# Fitting a two-helix minibinder to a DUF2642 protein

A leucine on one of the target's helices lies where both helices of the binder meet it, with a methionine next door and aspartates nearby. The target is a DUF2642 domain-containing protein from Paenibacillus, and the binder is a 94-residue minibinder.

Target sequence: MYYEAGRPTMPMSSATAVPPGKYMYTPELPHLMQALRPTYWVVTEPVFMDHLLMHVDQKIRLETAAGPLAGTLAGVAVDHVQIDVNGVPHHVRLSQIVYFTKA

Starting binder: SEEEAEEADEREDRREFRRYRRRQMRRFQRQEQRGIRQLERRMAAAGGDPEADIALVDEFQDQMLRNLERMLRRLQAFVRERNRERRARRRRAQ

Here is the predicted structure of the unmutated complex.
Amino acid sequence: MYYEAGRPTMPMSSATAVPPGKYMYTPELPHLMQALRPTYWVVTEPVFMDHLLMHVDQKIRLETAAGPLAGTLAGVAVDHVQIDVNGVPHHVRLSQIVYFTKA
Amino acid sequence: SEEEAEEADEREDRREFRRYRRRQMRRFQRQEQRGIRQLERRMAAAGGDPEADIALVDEFQDQMLRNLERMLRRLQAFVRERNRERRARRRRAQ
Repeated sequence: MYYEAGRPTMPMSSATAVPPGKYMYTPELPHLMQALRPTYWVVTEPVFMDHLLMHVDQKIRLETAAGPLAGTLAGVAVDHVQIDVNGVPHHVRLSQIVYFTKA
Repeated sequence: SEEEAEEADEREDRREFRRYRRRQMRRFQRQEQRGIRQLERRMAAAGGDPEADIALVDEFQDQMLRNLERMLRRLQAFVRERNRERRARRRRAQ
């Protein structure tokens, strides 16, 4: 759950992890989606996403939970990135990226 | 120096990207607002049936996810075009 100034909160007490891209339905959800704009940007670490987006088609080094990857950032999606390592696409979940650097 | 010029280009690109992203975010927010109004009308037309309401909200969220995916593609296209322009400027300066 994400908080903005002026503080609508979503009741998350019955939820396990919310899947990327959707919220669990509640009767308040339509109203809260209007109040929580832009929902995916805020939920998915918007400053980190800005930095990733600015490196598209550039060589980067990702530190992932499974270890380092170095390659060309071929795309950024809602829940993952594509990094091409020696011509082989690797699809890395955003949640598994610890940090990245320019390479 | 060349390093100072590169840093200035990068700062300008970040400013241009943030301006463009704000415009795209406003577009997404208007789509969301229209979608919520349509959702409210469709739920009213369905007469308060809980199963219909759940399906309508699910359809709305799918559409918003598609709209967000399109916005991300537009942001990446913007960055790619700026990168092409910067590389072309550097080639001409050589």

That leucine is Leu53. The binder reaches it with Phe17 from helix 1 and with Leu72, Leu75 and Gln76 from helix 2. On either side, binder Arg21 and Arg80 form salt bridges with target Asp50 and Asp57, while the early part of helix 2 meets target Lys22 and Tyr25.

All structures here are computational predictions, and every outcome is calculated from the modelled interface, not measured. Each variant is built on and compared with the incumbent, the best design so far.

## Around target Leu53 and Val78

What happens with F17H + M25N + Q76E?

Prediction: This variant is expected to be a much weaker binder. In the incumbent, Phe17 covers target Asp50, Leu53 and Met54, Gln76 hydrogen-bonds to the target's Val76 backbone, and Met25 has no settled partner. The variant cannot be placed reliably. Histidine is more polar than phenylalanine and glutamate lacks glutamine's hydrogen-bond donor, so either may contribute.

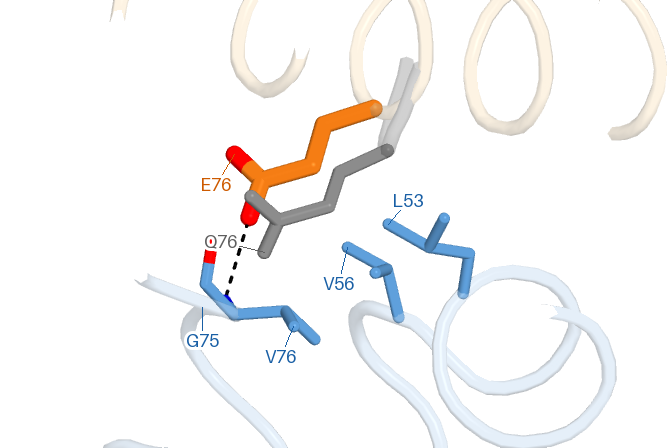
Q76E near target Leu53, Val56, Gly75 and Val76, with the old side chain gray, the new one orange and target residues blue. Dashes in these pictures mark polar contacts in a single prediction; the text goes by what most predictions agree on, which may be fewer bonds.

How does L65Q + L72M fare on helix 2?

Prediction: Predicted affinity decreases sharply. Both leucines originally rest against target Val78. Met72 still reaches it, but Gln65 only grazes target Gly21, Lys22 and Tyr40. The binder moves, breaking its Asp58 salt bridge to target Lys22. A polar amide may be a poor substitute beside valine.

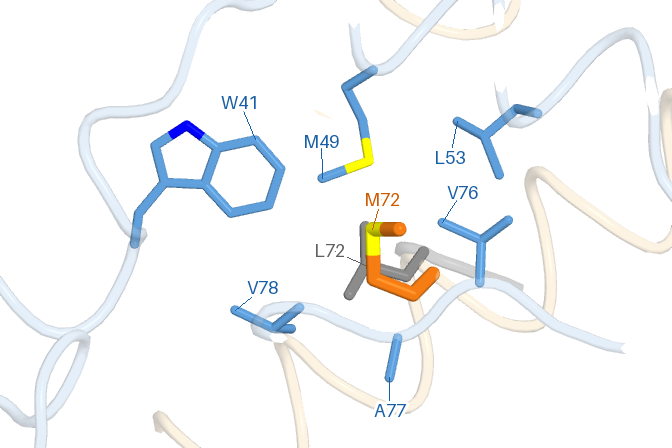
L72M among target Trp41, Met49, Leu53 and Val78.

## The flank from target Lys22 to Tyr40

What follows from Q29L + M71K?

Prediction: The binder is predicted to bind far more weakly. Position 29 trades a glancing contact with target Pro38 for one with Tyr25, and position 71 is unengaged in both models. The binder repositions, and its Ile54 and Val57 leave Tyr25. The replaced residues' own contacts do not explain the drop.

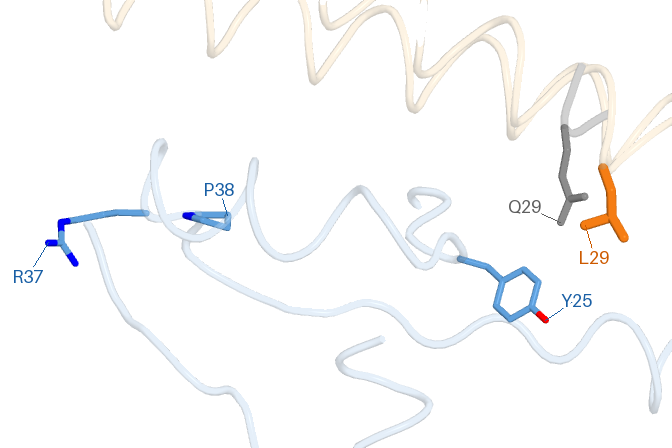
Q29L with target Tyr25, Arg37 and Pro38.

Does Q29N + E32K + L65F help or hurt?

Prediction: Predicted affinity decreases. Asn29 has no lasting partner, but Lys32 forms a salt bridge with target Glu28, where Glu32 only brushed Thr39. Phe65 keeps leucine's contact with target Val78 and spreads toward Met24 and Val42. Meanwhile the binder's Ile54, Val57 and Asp58 lose target Tyr25 and Lys22, which may outweigh the additions.

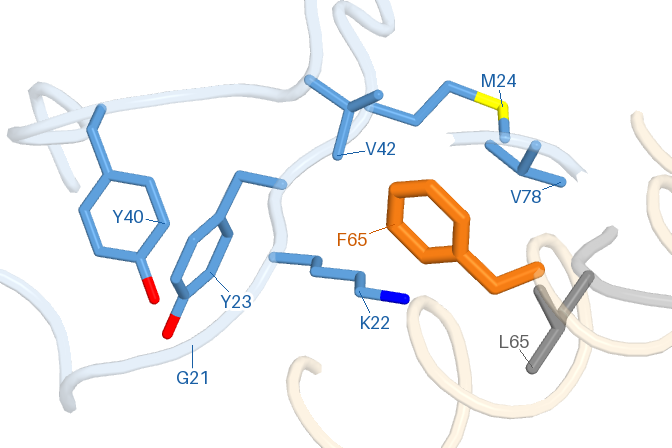
L65F beside target Lys22, Tyr23, Met24, Val42 and Val78.

Where does D13T + E32A, on helix 1, lead?

Prediction: A weaker binder is expected. Thr13 sits more fully against target Met54 than aspartate does, and Ala32 gives up a faint contact with Thr39. Farther off, binder Val57 moves from target Tyr25 to Leu29, and binder Gln61 loses its hydrogen bond to the Tyr23 backbone. The cost may be indirect.

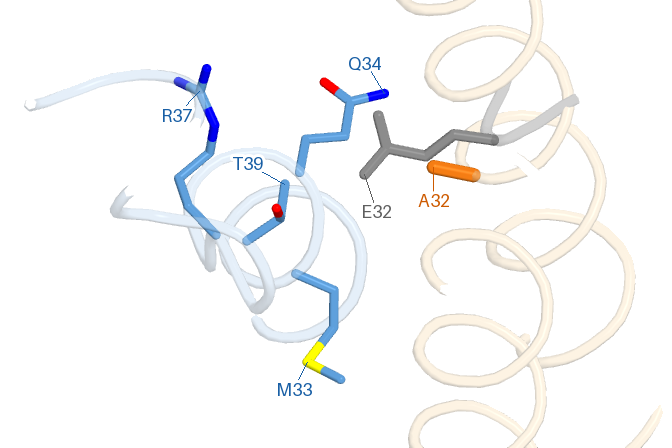
E32A near target Met33, Gln34, Arg37 and Thr39.

## The nonpolar face and its rim

What is the effect of F17I + L65F + L68V?

Prediction: Predicted affinity decreases greatly. The incumbent sets Phe17 against target Leu53 and Met54, and Leu65 and Leu68 against Val78. The variant yields no dependable binding arrangement. All the replacements are hydrophobic, so shape may be at issue, and the beta-branched isoleucine and valine also suit helices less well than leucine.

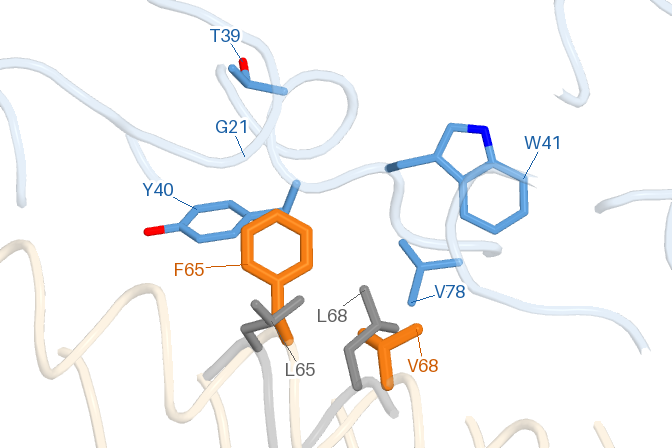
L65F + L68V with target Thr39, Tyr40, Trp41 and Val78.

How does the design respond to I36S + V57Y + V79Y?

Prediction: It is predicted to bind much more weakly. Beforehand, Ile36 meets target Gln34, Val57 meets Tyr25, and Val79 meets Met54 and Val56. Afterward, the binder's placement is uncertain. Serine removes nonpolar surface, and the tyrosines may crowd spaces that fit valine.

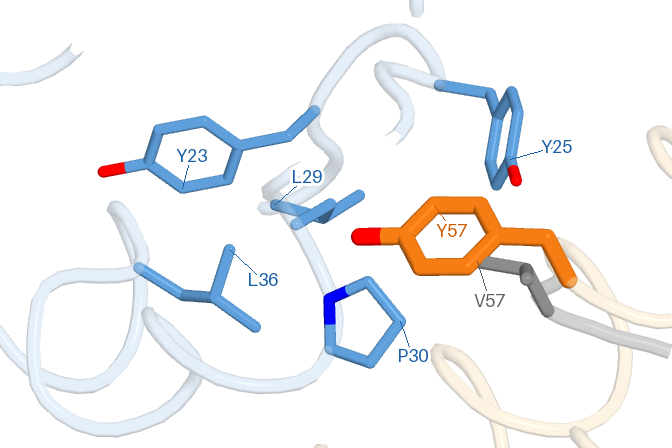
V57Y near target Tyr23, Tyr25, Leu29 and Pro30.

What about L72E + N83H?

Prediction: A far weaker binder is expected. Leu72 normally nestles among target Leu53, Ala77 and Val78, whereas Asn83 only skims Val56 and Gln58. No trustworthy complex emerges. Burying a charge in that nonpolar patch is the likelier cause, though the replacements are not tested separately.

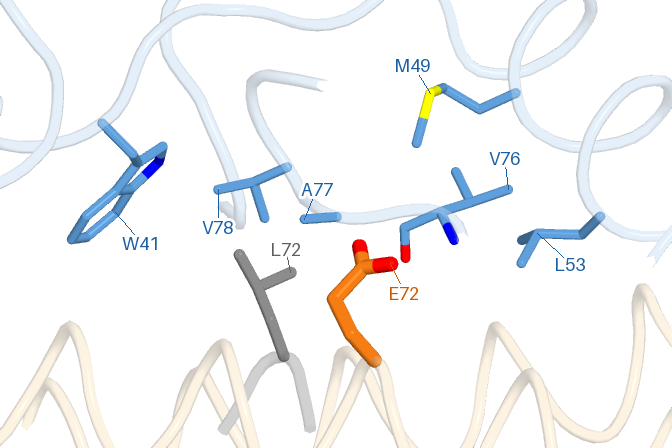
L72E among target Met49, Leu53, Ala77 and Val78.

Which way does F17L + N83K move the design?

Prediction: Predicted affinity increases, and this variant becomes the incumbent. Leu17 keeps phenylalanine's target partners, Asp50, Leu53 and Met54. Lys83, longer than the scarcely engaged asparagine, hydrogen-bonds to the backbone of target Met54 and Val56. Carbonyls near a helix end are often free to accept such bonds, which may suit lysine.

The binder also resettles. Its Asp13, Arg21 and Met25 gain target Met54, Pro46 and Val42, respectively, while its Ile54, Val57 and Asp58 release Tyr25 and Lys22. Both replacements carry forward, and neither can be credited alone.

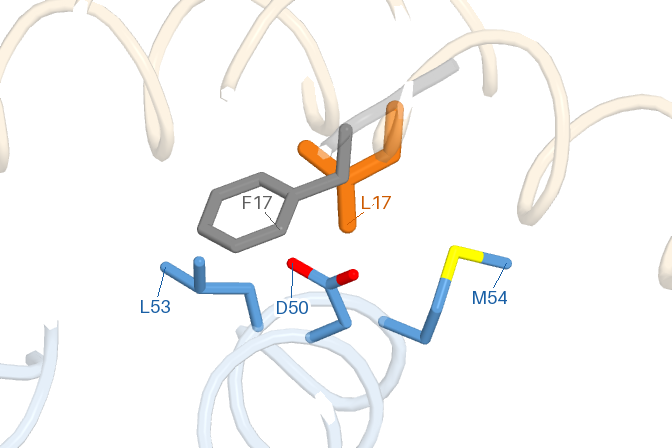
F17L against target Asp50, Leu53 and Met54.

## The target helices bearing Gln34 and Asp50

What does E40M + E69Q + R91A do to the new incumbent?

Prediction: The result is predicted to bind far more weakly. Previously unengaged, position 40 now meets target Pro30 and Gln34. Gln69 firms up a marginal contact with target Val78, and position 91 stays uninvolved. As the binder moves, however, its Met25 and Met71 both leave target Val42, so the local gains may cost packing elsewhere.

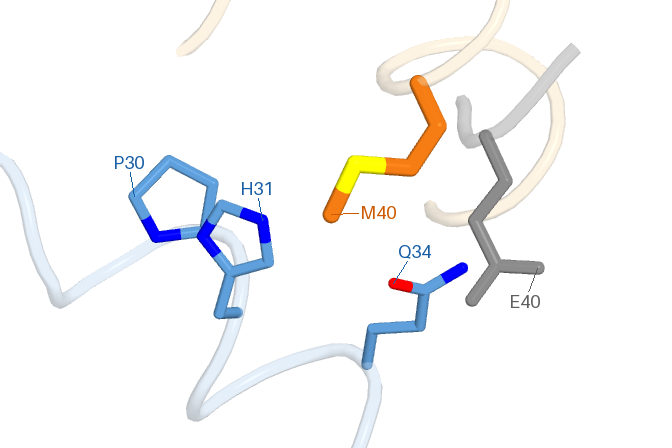
E40M beside target Pro30, His31 and Gln34.

How does R14M + M64E compare?

Prediction: Predicted affinity is essentially unchanged, and the incumbent stays. Met14 retains arginine's contacts with target His51 and Met54 and adds Asp50, suggesting that a long side chain serves here with or without charge. Position 64 has no regular partner either way, and binder Met25 slips off target Val42.

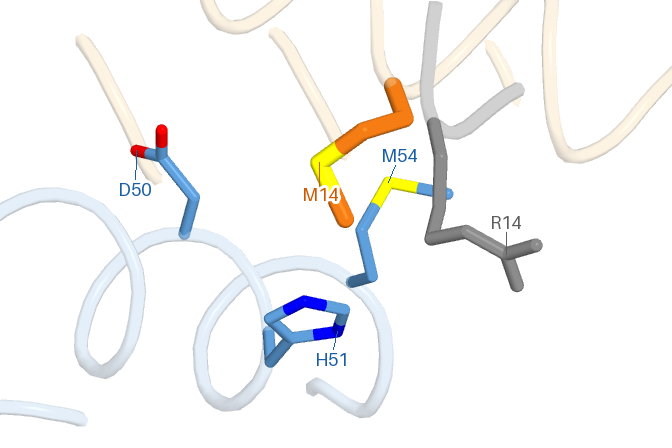
R14M with target Asp50, His51 and Met54.

What comes of Q61I + V79L?

Prediction: This is expected to be a much weaker binder. Gln61 is unengaged in this incumbent, and Ile61 merely grazes target Leu36 and Thr39. Leu79 keeps valine's contact with target Leu53 and adds Met54. Yet binder Arg21 no longer lies against target Asp50, and Met25 leaves Val42 and Val43. Changes on helix 2 may be unseating helix 1.

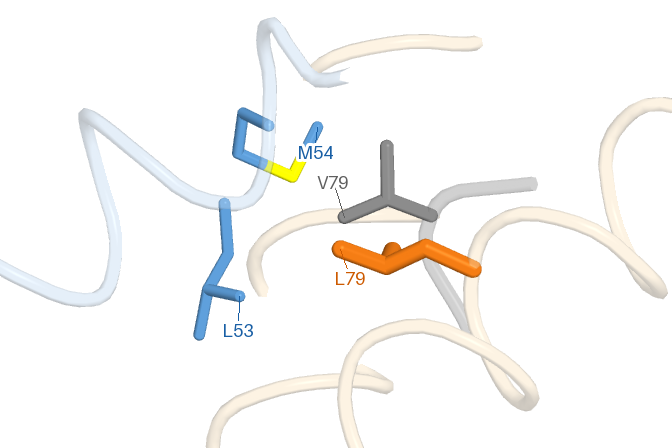
V79L next to target Leu53 and Met54.

How does R21Y + M25W + R80Q turn out?

Prediction: Predicted affinity decreases steeply. The incumbent's Arg21 and Arg80 pair with target Asp50 and Asp57, and its Met25 lies on Val42 and Val43. The variant finds no convincing placement. Neutral residues cannot preserve those salt bridges, and tryptophan may be too bulky, but the share of each is unknown.

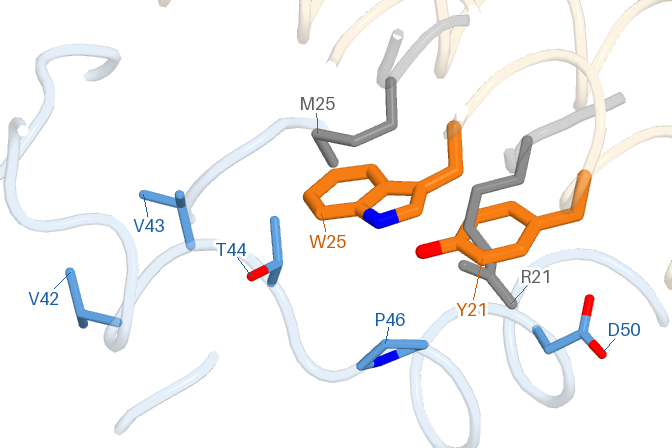
R21Y + M25W near target Val42, Val43, Pro46 and Asp50.

## Along helix 2, from target Tyr40 to Asp57

What should we expect from M43L + M64E + L68A?

Prediction: The variant is predicted to bind more tightly and becomes the incumbent, keeping all three replacements. Leu43, on helix 1, meets target Pro30, and Glu64 meets Pro38, where neither methionine had a stable contact. Ala68 still touches target Tyr40, and its smaller size may let the binder settle differently.

Binder Ile36 and Leu39 gain target Arg37 and Met33, and Glu40 hydrogen-bonds to Gln34, although binder Leu17 and Met25 lose Leu53 and Val42. M64E also appears in the earlier neutral variant, so any benefit from it may depend on its companions.

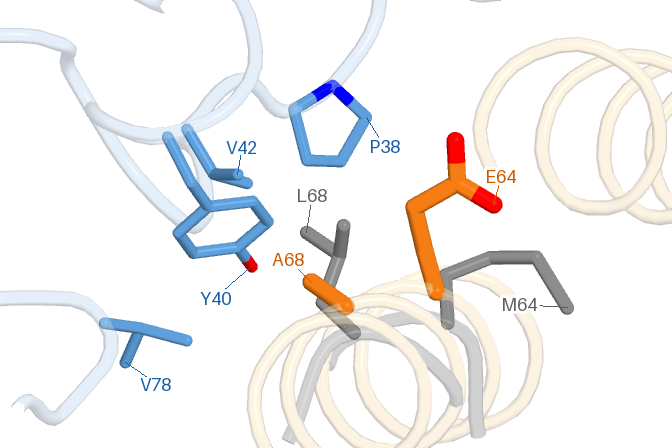
L68A + M64E with target Pro38, Tyr40, Val42 and Val78.

Where does L72F + Q76N + V79S leave the design?

Prediction: It is predicted to bind more weakly. All three original side chains lie against target Leu53. Phe72 turns toward target Val42 and Met49, Asn76 keeps the Val76 backbone hydrogen bond but leaves Leu53, and Ser79 bonds to Leu53's backbone instead. Reduced nonpolar cover of that leucine may matter, as may helix 1's lost contacts with target Met33, Gln34 and Arg37.

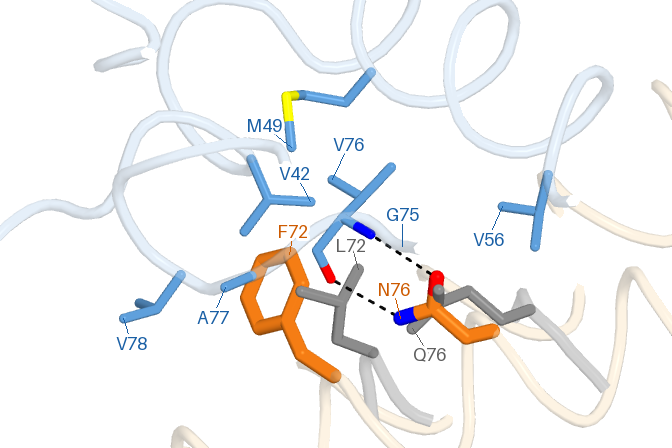
L72F + Q76N among target Val42, Met49, Val76, Ala77 and Val78.

What results from I54Q + L65M + R80N?

Prediction: Predicted affinity decreases. Met65 preserves leucine's contact with target Tyr40, but Gln54 loses isoleucine's hold on Tyr25. Asn80 gives up arginine's contact with target Val56, its salt bridge to Asp57 and its hydrogen bond to the Ala74 backbone, probably because it is short and uncharged. Binder Ile36 and Glu40 also part from target Gln34.

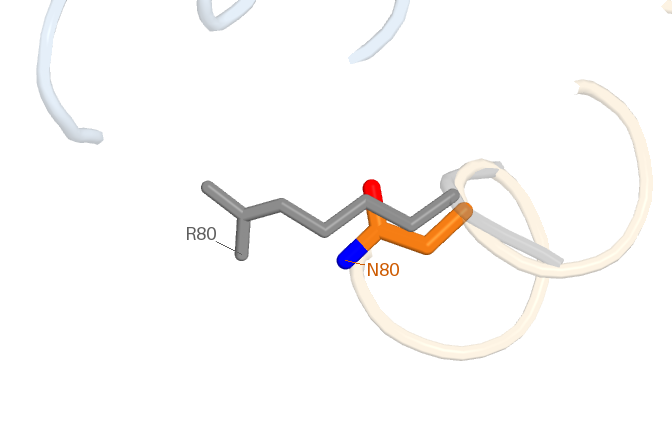
R80N, with the old binder overlaid on the new pose and no target residue near enough to draw.

## What this target wants

The best design carries F17L + M43L + M64E + L68A + N83K. It is expected to be a much stronger binder than the start, and its interface is modelled with confidence.

Final binder: SEEEAEEADEREDRRELRRYRRRQMRRFQRQEQRGIRQLERRLAAAGGDPEADIALVDEFQDQELRNAERMLRRLQAFVRERKRERRARRRRAQ

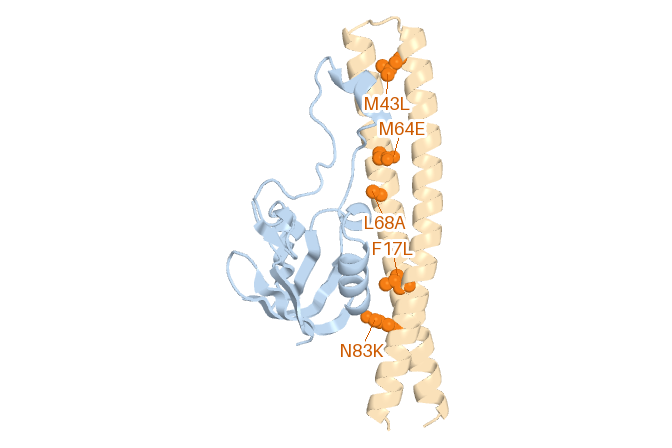
The final complex, with the target pale blue, the binder pale orange and side chains that differ from the start as orange spheres.

The predictions favor an aliphatic center, with binder Leu72, Leu75 and Val79 on target Leu53, Leu17 on Met54, and Leu65 beside a small Ala68 on Tyr40. Around it, they favor long polar side chains: binder Arg21 and Arg80 for target Asp50 and Asp57, and Gln76 and Lys83 as hydrogen-bond donors to the target backbone.

On the flank, the favored design sets nonpolar Leu43 on target Pro30, and Ile54 and Val57 on Tyr25. Its acidic Glu32, Glu40 and Asp62 meet target Arg37, Gln34 and Lys22, respectively.

The predictions disfavor variants that put charge in the center, remove the arginines at 21 or 80, or introduce aromatic rings at 25, 57, 65, 72 or 79. Because replacements always arrive in groups, these preferences are inferences. An added contact is best judged across both helices, since it often comes with a loss somewhere else.